# Designing a nanobody against a thioredoxin-like protein

The target is a thioredoxin-like fold domain-containing protein from a Gammaproteobacteria bacterium, and the sequence shown may be a single domain of it.

Target sequence: MRIKVEIFSAPNCNICGKAVDVLKKLCNEIGDEAGDQKITWRRVNVVEEIDLAVSLGIISTPSIVIDNKLVFSGLPSTSKLREVLLERLDNN

The binder is a nanobody (VHH) of 125 residues, numbered sequentially along the chain and not by an antibody scheme.

Starting design: QVQLQESGGGLVQAGGSLRLSCAASGRTFSTNEMGWFRKAPGKEREFVAAIRLSSGKIYYADSVKGRFAFSRDNAKNTVYLQMNSLKPEDTAVYYCVATKRYLLRRQKGEKIDYWGQGTQVTVSS

Structure prediction before any mutation:
């Protein structure tokens, strides 16, 4: 089963570039170890996806959505994000 | 570099027990998981057990669950594998392993960073 990670960003979000870089590196690292594309990620521009962002309850950026549910508002620590991703893979 | 030194292997009758030890030395602070693989004659290397060092979460192969118990001593950089209710099919060379990766239980050996020299476990019927 694949884990789908989405990071919602906006053009006026100062920390979103860093947040995307952190998520990209972490998902690629863990995804390579899991094999068979067990984890996927993408960046979502909230301006282009306003209806989706509203439906997920997103009110700030960055926000991290995992398997269609909002998990973090803001950027958590790298270790916390890693723990959440590994826990999801442990349950698959 | 990380060096891994196993001990505790030997010959035991079926139903018996052995305790394997693995002492780690060197630059261990970058290691994220430690564990055990085994290689039996005519079989591929297989995962046995591992610990995620950051969380302390322990994983076992299905074939050893309930019979083997993994533990660690952080003060000595040492991990242990208590092997109980041993069966002839447990006969193998047991390798201590360590990795900068997080998912040892999903590996077949191709991306493991550090291997010990191995210790023979022989279970007679």
């Amino acid at each position: 089963m694949r884990i789908k990670v989405e990071i919602f960003s906006a053009p006026n979000c100062n920390i979103c570039g860093k947040a995307v870089d952190v998520l990209k590196k972490l998902c690629n690292e863990i995804g390579d170890e899991a094999g068979d594309q067990k984890i996927t990620w993408r960046r979502v521009n909230v301006v282009e996806e306003i209806d989706l962002a509203v439906s997920l309850g997103i009110i700030s950026t960055p926000s991290i959505v995992i398997d269609n549910k909002l998990v973090f508002s803001g950027l958590p620590s790298t270790s916390k994000l890693r723990e959440v991703l590994l826990e999801r893979l442990d349950n698959n | 570099q990380v060096q891994l030194q196993e001990s505790g292997g030997g010959l035991v009758q079926a139903g018996g027990s052995l305790r394997l030890s693995c002492a780690a030395s060197g630059r261990t602070f970058s290691t994220n998981e430690m564990g055990w693989f085994r290689k039996a004659p005519g079989k591929e290397r297989e995962f046995v057990a591992a610990i995620r060092l950051s969380s302390g979460k322990i994983y076992y192969a299905d074939s050893v669950k309930g019979r083997f118990a993994f533990s660690r001593d952080n003060a000595k950089n040492t991990v242990y594998l208590q092997m109980n209710s041993l069966k002839p099919e447990d006969t193998a060379v047991y390798y201590c392993v360590a990795t900068k990766r997080y998912l040892l239980r999903r590996q077949k050996g191709e991306k493991i960073d550090y291997w010990g020299q191995g210790t023979q476990v022989t279970v007679s019927s």

The site on the target combines helical residues (N28, E29, R82, L86, L89 and D90) with loop residues (I30 to A34, and K38). At the start, the binder's CDR2 loop faces target L86 and D90, while its CDR3 loop reaches from those residues across to target E33 and A34.

All structures and binding outcomes here are computed, and none has experimental support. Each trial mutates the running best, initially the starting design.

## 1. R52W, K57H and R105T

Together, these mutations leave the binder's predicted hold on the target looser than that of the running best. In the binder, R52 and K57 of CDR2 and R105 of CDR3 all form salt bridges with target D90. None of their replacements carries a dependable positive charge, and the variant cannot be placed reliably on the target. Lost charge pairing is a plausible cause, though no single mutation can be blamed.

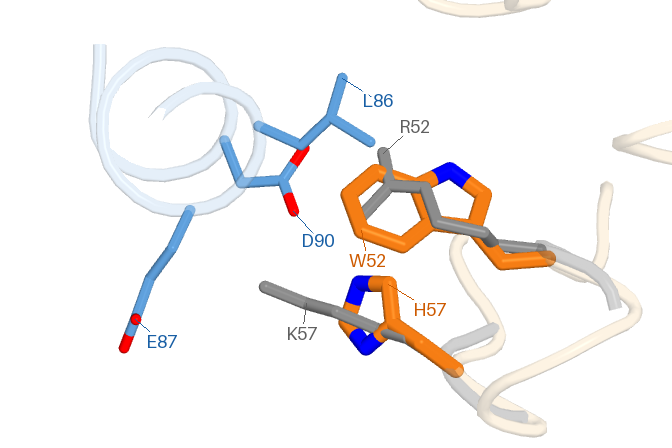
R52W and K57H near target L86, E87 and D90, with the variant laid onto the earlier pose (old side chains gray, new ones orange, target residues blue). Dashes in these pictures mark polar contacts in a single prediction; a bond that most other predictions lack is treated as absent in the text.

## 2. I112V

For I112V, predicted binding to the target is about steady. Binder I112, in CDR3, has no lasting contact with the target, so trimming it by a methyl group may matter little. The variant's position on the target is uncertain, however, which limits what we can conclude. The running best keeps isoleucine.

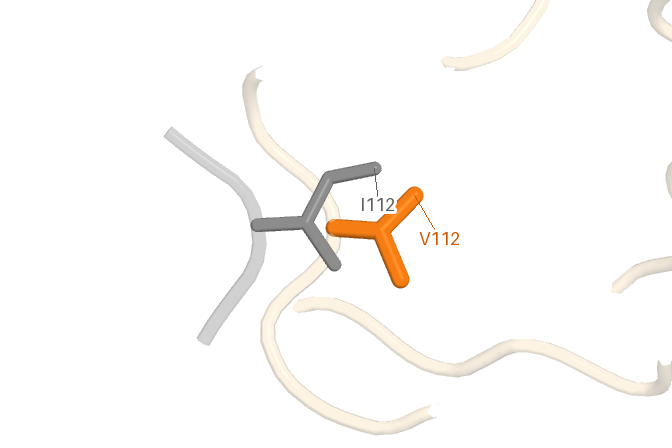
I112V, with no target residue close enough to be drawn.

## 3. R52Y

Grafting R52Y onto the running best loosens its predicted grip on the target. Binder R52 does two jobs: it lies against target L86 and pairs its charged tip with target D90. Tyrosine offers a packing surface but no charge, and no dependable pose emerges. We can infer that bulk alone does not replace arginine here.

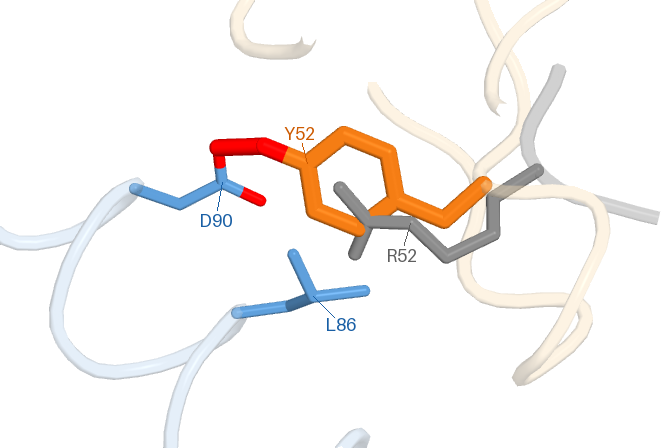
R52Y beside target L86 and D90.

## 4. R52H

All told, the R52H variant is predicted to bind the target more weakly. Histidine is shorter than arginine and mostly neutral at physiological pH, making it a poor partner for target D90. Its actual contacts are unknown, because the model does not settle on a pose.

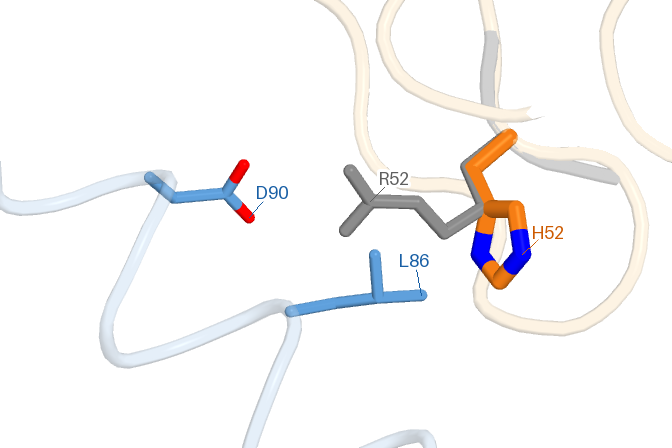
R52H near target L86 and D90, with the variant laid onto the earlier pose.

## 5. R101H, R105D and R106L

Set this triple variant against the running best, and the variant is predicted to bind more weakly. All three arginines belong to the binder's CDR3. R101 rests on target E33, R105 pairs with target D90, and both R105 and R106 hydrogen-bond to the backbone of target L89. Aspartate at 105 could turn attraction into repulsion, but the variant has no trustworthy pose and the three effects cannot be separated.

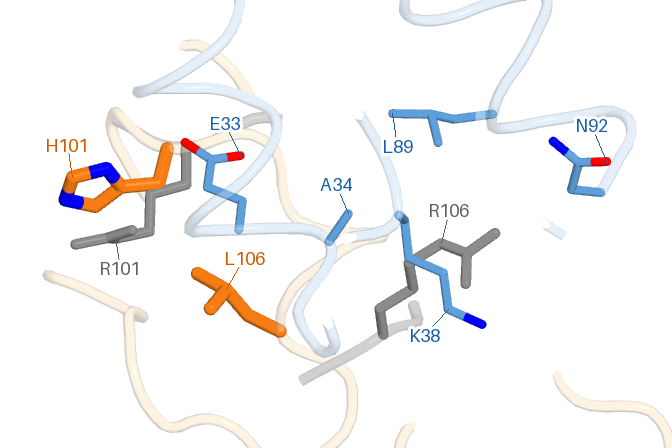
R106L and R101H near target E33, A34, K38, L89 and N92, with the variant laid onto the earlier pose.

## 6. R52N

R52N leaves the binder's modelled hold looser than that of the running best. Asparagine can donate hydrogen bonds, but it is short and neutral, and the docking again becomes uncertain. Polarity alone seems insufficient where arginine spans target L86 and D90. The starting design remains the running best.

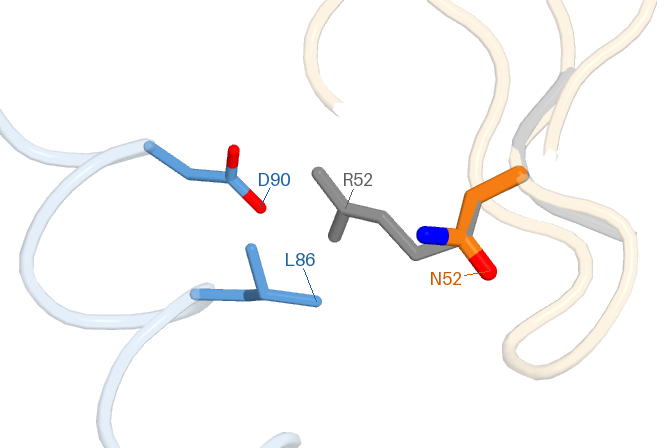
R52N near target L86 and D90, with the variant laid onto the earlier pose.

## 7. Y59F and R106N

For Y59F with R106N, predicted binding to the target is higher. In CDR2, binder F59 still rests against target D90 but lacks the tyrosine's hydrogen bond to it. In CDR3, binder R106 touched target A34 and bonded to the backbone of target L89, but it also held a positive charge close to target K38. N106 only grazes target E33 and A34.

Relief of that repulsion may outweigh the lost hydrogen bonds, although neither mutation is tested alone. Both are carried forward.

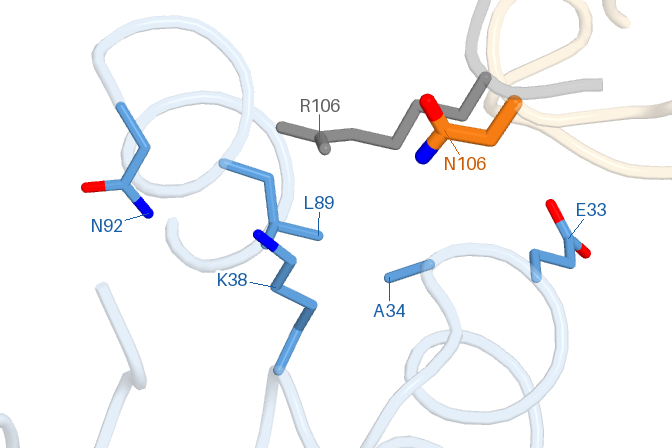
R106N among target E33, A34, K38, L89 and N92.

## 8. Y102D

Grafting Y102D onto the running best greatly loosens its predicted grip. Binder Y102, in CDR3, packs against target R82 and L86 and makes a backbone hydrogen bond to target E33. Aspartate removes the broad ring and brings a negative charge toward an already acidic site. Either change could explain why the variant finds no reliable placement.

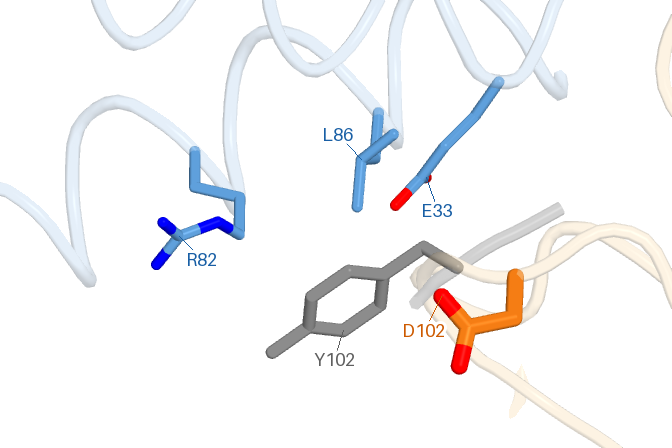
Y102D beside target E33, R82 and L86.

## 9. L103V

All told, the L103V variant is expected to bind the target more weakly. In the running best, binder L103 of CDR3 lies against target E33 and A34. Valine is also hydrophobic, but it is shorter and branches nearer the backbone, so it may fit this part of the loop less well. The pose is too uncertain to confirm this.

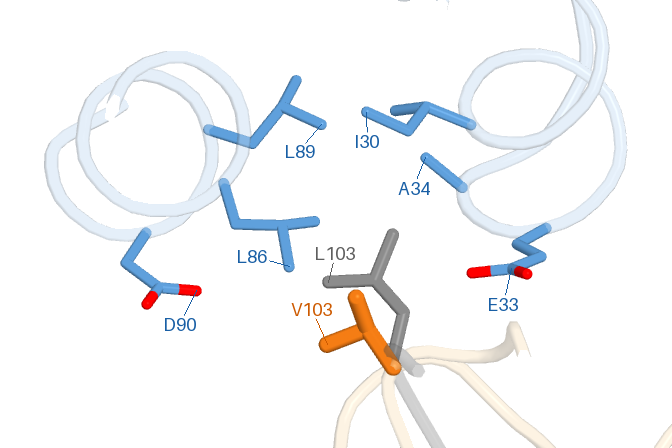
L103V among target I30, E33, A34, L86, L89 and D90.

## 10. G109P

Between the G109P variant and the running best, the variant is predicted to bind more tightly. Neither glycine nor proline at this CDR3 position makes a steady target contact, yet the contacts elsewhere change. Binder Y102 gains packing against target E29, and binder L103 against target I30 and L89. Meanwhile, binder R101 gives up a salt bridge with target D32 and its packing on target E33, and Y102 loses its backbone bond to E33.

Proline restricts the backbone, so it probably favors a loop shape that seats the neighboring side chains better. G109P joins the running best.

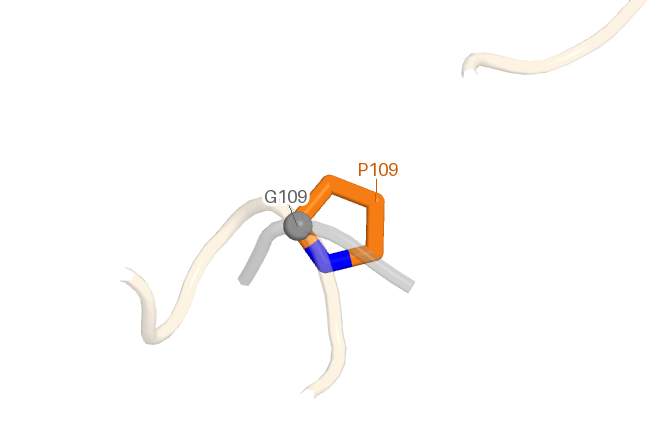
G109P, with the old binder laid onto the new pose and no target residue close enough to be drawn.

## 11. R52H and R101S

This pair leaves the binder's predicted hold far looser than that of the running best. Binder R101 now lies along target E29 and G31 and forms a salt bridge with target E33, while binder R52 still pairs with target D90. The mutations remove positive charge from both ends of the site, and no clear pose results. R52H is already unfavorable alone in trial 4, so the share due to R101S is unknown.

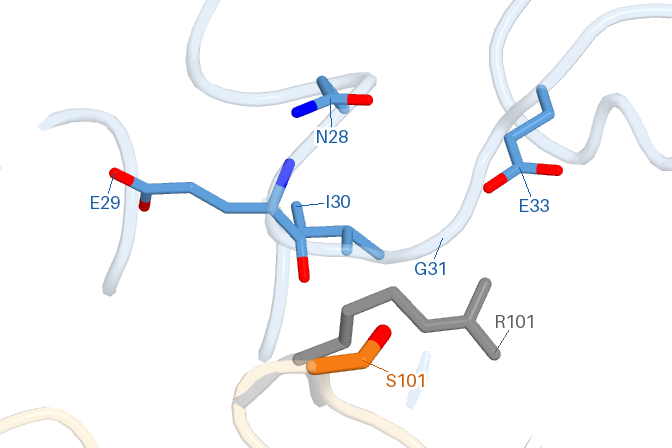
R101S near target N28, E29, I30, G31 and E33, with the variant laid onto the earlier pose.

## 12. R52V

For R52V, computed binding to the target is much lower. Valine is hydrophobic, which might suit target L86, but it has neither the reach nor the charge to pair with target D90. The variant cannot be docked with confidence. As with the other substitutions at binder position 52, the likely problem is losing a side chain that serves both partners.

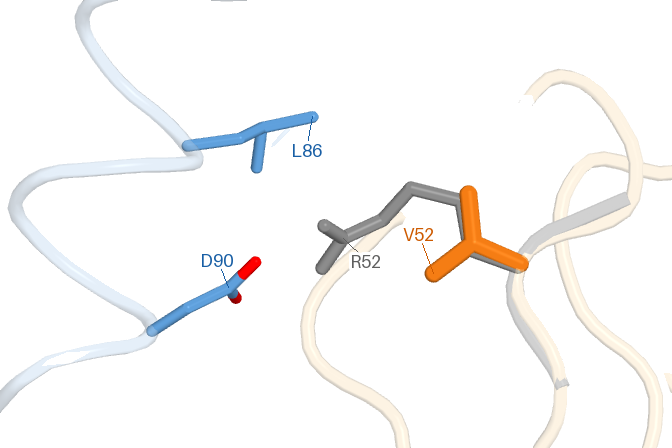
R52V near target L86 and D90, with the variant laid onto the earlier pose.

## 13. Y102F, R105K and N106G

Grafting these three mutations onto the running best sharply loosens its predicted grip. Binder Y102 now nestles among target E29, I30, R82 and L86, with a backbone-to-backbone hydrogen bond to E29. Binder R105 pairs with target D90 and bonds to the backbone of target L89 and D90, while binder N106 touches target K38.

Phenylalanine drops a hydroxyl, lysine offers fewer hydrogen-bond donors, and glycine adds flexibility. The first two look conservative, but with no credible pose we cannot tell which of the three matters.

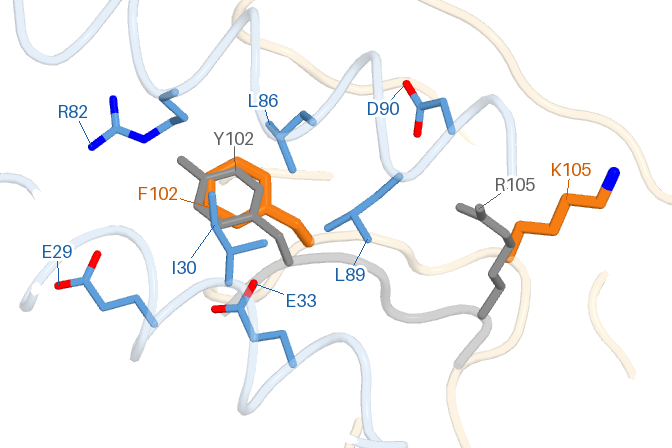
Y102F and R105K among target E29, I30, E33, R82, L86, L89 and D90.

## 14. N106D

All told, the N106D variant is predicted to bind the target more strongly. Binder D106 keeps the asparagine's packing against target K38 and adds a salt bridge to it. The two side chains are nearly the same shape, so charge is the likely source of the gain. This fits the idea that the original arginine was poorly matched to K38. N106D is carried forward.

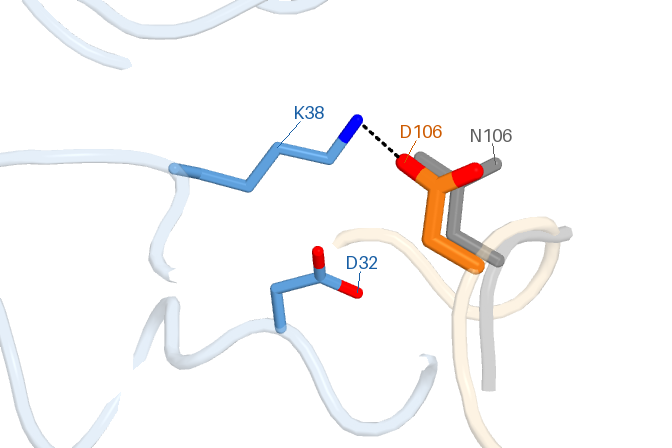
N106D beside target D32 and K38.

## 15. L103N

Compared with the running best, the L103N variant is predicted to bind more weakly. Binder L103 sits in a hydrophobic patch formed by target I30, L86 and L89, whereas N103 only brushes I30. In this setting, the polar side chain appears to surrender packing and gain nothing in exchange.

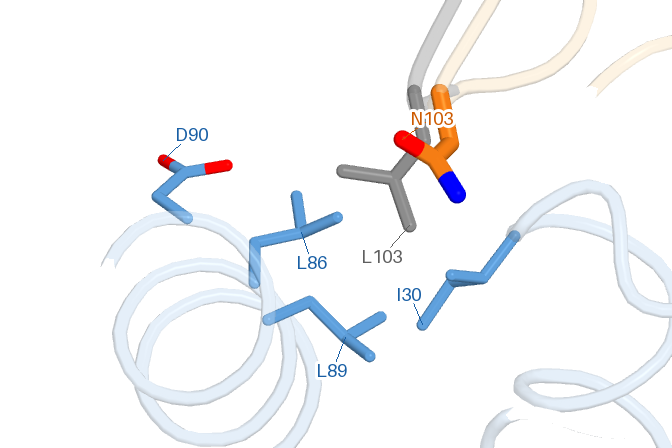
L103N beside target I30, L86, L89 and D90.

## 16. K100N, L103N and D106N

These mutations leave the binder's expected hold much looser than that of the running best. Binder N103 keeps contact with target L89 but loses I30 and L86. Binder N106 still touches target K38, without the salt bridge. Both losses plausibly contribute. Position 100 of the binder's CDR3 has no steady target contact before or after, so the contacts do not reveal its role.

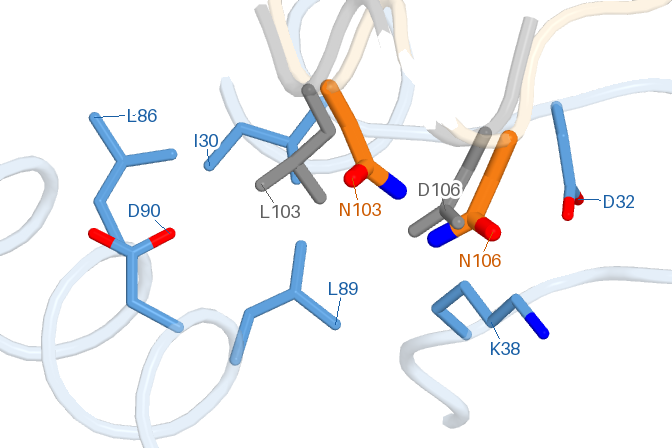
L103N and D106N among target I30, D32, K38, L86, L89 and D90.

## 17. Y102K

For Y102K, predicted binding to the target is far lower. Lysine replaces the binder's flat ring, packed among target E29, I30, R82 and L86, with a flexible chain whose charge could repel R82. No stable placement is found. Since aspartate also fares badly here, losing the ring is a better common explanation than the sign of the charge.

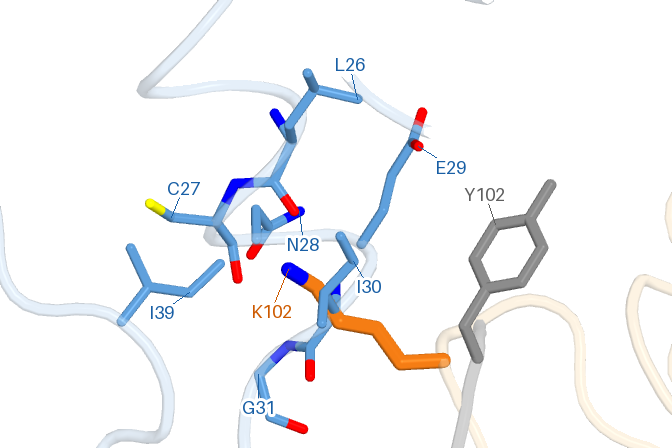
Y102K near target L26 to G31 and I39, with the variant laid onto the earlier pose.

## 18. R52P, L103F and R105T

Grafting this trio onto the running best loosens its modelled grip. The binder also moves to a different pose. Binder F103 packs against target I66, V71, V84 and R88 in place of I30, L86 and L89. Binder T105 meets target K69, having lost the arginine's bond to the backbone of target L89, and binder P52 only skims target L70 and V71.

Removing the arginines may release the binder from its site, and the new hydrophobic contacts apparently do not compensate. The running best is unchanged.

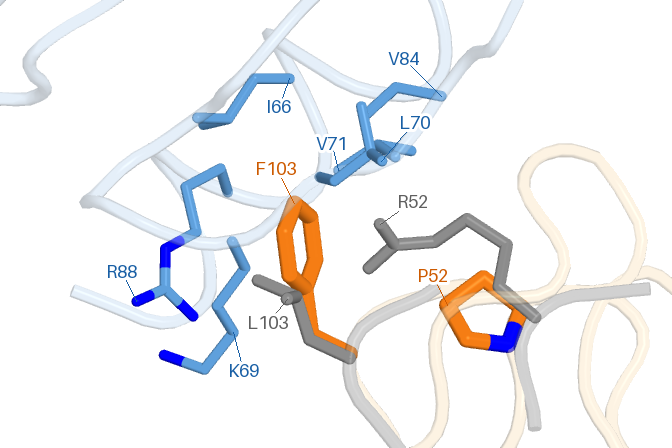
L103F and R52P near target I66, K69, L70, V71, V84 and R88, with the old binder laid onto the new pose.

## 19. F59Y, L103N and D106N

All told, the variant with these three mutations is predicted to bind the target more strongly. Binder N103 keeps contact with target I30 and hydrogen-bonds to the backbone of target G31. Binder N106 trades the salt bridge with target K38 for backbone-to-backbone bonds with target D32, E33 and A34. Binder Y102 and K108 add backbone hydrogen bonds to target G31 and E33, respectively. In CDR2, the restored Y59 has no steady target contact, and K57 loses its salt bridge with target D90.

The gain plausibly comes from CDR3 pairing closely with the target loop. The same two asparagines fare badly in trial 16, which has N100 and F59 where this variant has K100 and Y59. Their value thus depends on context, for reasons the contacts do not explain. All three mutations are kept.

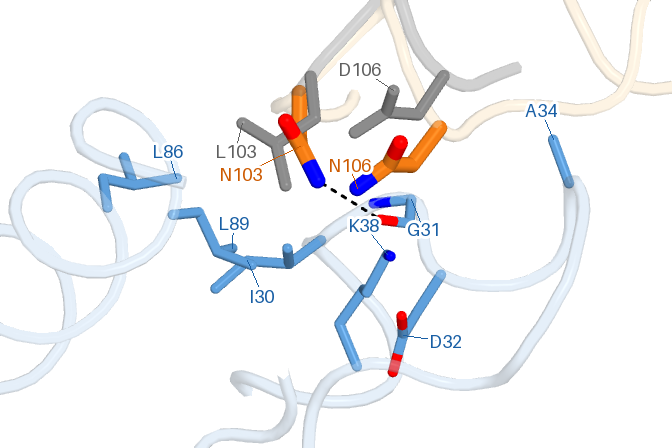
L103N and D106N among target I30, G31, D32, A34, K38, L86 and L89.

## The final design

The variant from trial 19 is the best overall. It is predicted to bind far better than the starting design, and its interface is modelled with confidence. Its net changes are L103N, R106N and G109P.

Final design: QVQLQESGGGLVQAGGSLRLSCAASGRTFSTNEMGWFRKAPGKEREFVAAIRLSSGKIYYADSVKGRFAFSRDNAKNTVYLQMNSLKPEDTAVYYCVATKRYNLRNQKPEKIDYWGQGTQVTVSS

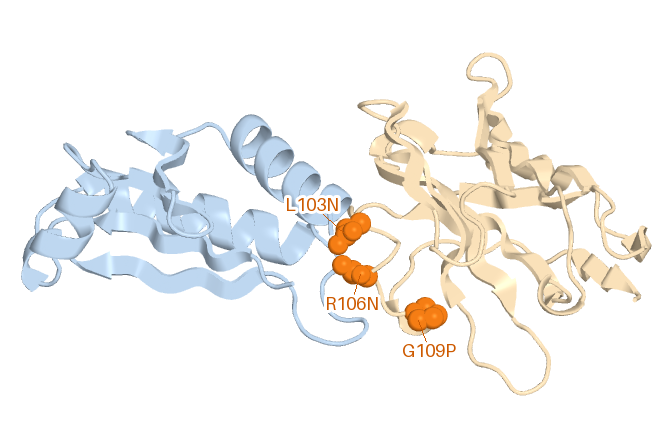
The whole final complex, with the target pale blue, the binder pale orange and the side chains that differ from the start shown as orange spheres.

## What this target wants from a binder

The predictions favor two side-chain anchors in the binder. Arginine at 52 lies against target L86 and pairs with target D90, and every variant that replaces it fares worse. Tyrosine at 102 spreads its ring across target E29, I30, R82 and L86. Around these anchors, binder K57 rests on target D90, R101 pairs with target E33, and K108 and K111 also lean on E33.

They also favor a CDR3 shaped to follow the target loop from I30 to A34, apparently helped by proline at 109. Two arrangements work in the models. In one, binder L103 fills the patch of target I30, L86 and L89 while D106 pairs with target K38. In the other, which does better, asparagines at both positions bond to the target's backbone, with K100 and Y59 present.

The predictions argue against removing the arginine at 52, putting a charged residue at 102, or changing leucine 103 alone to valine or asparagine. More tentatively, they discourage a positive charge beside target K38. Judge positions 103 and 106 together with the rest of the binder, since the same substitutions can raise predicted binding in one setting and lower it in another.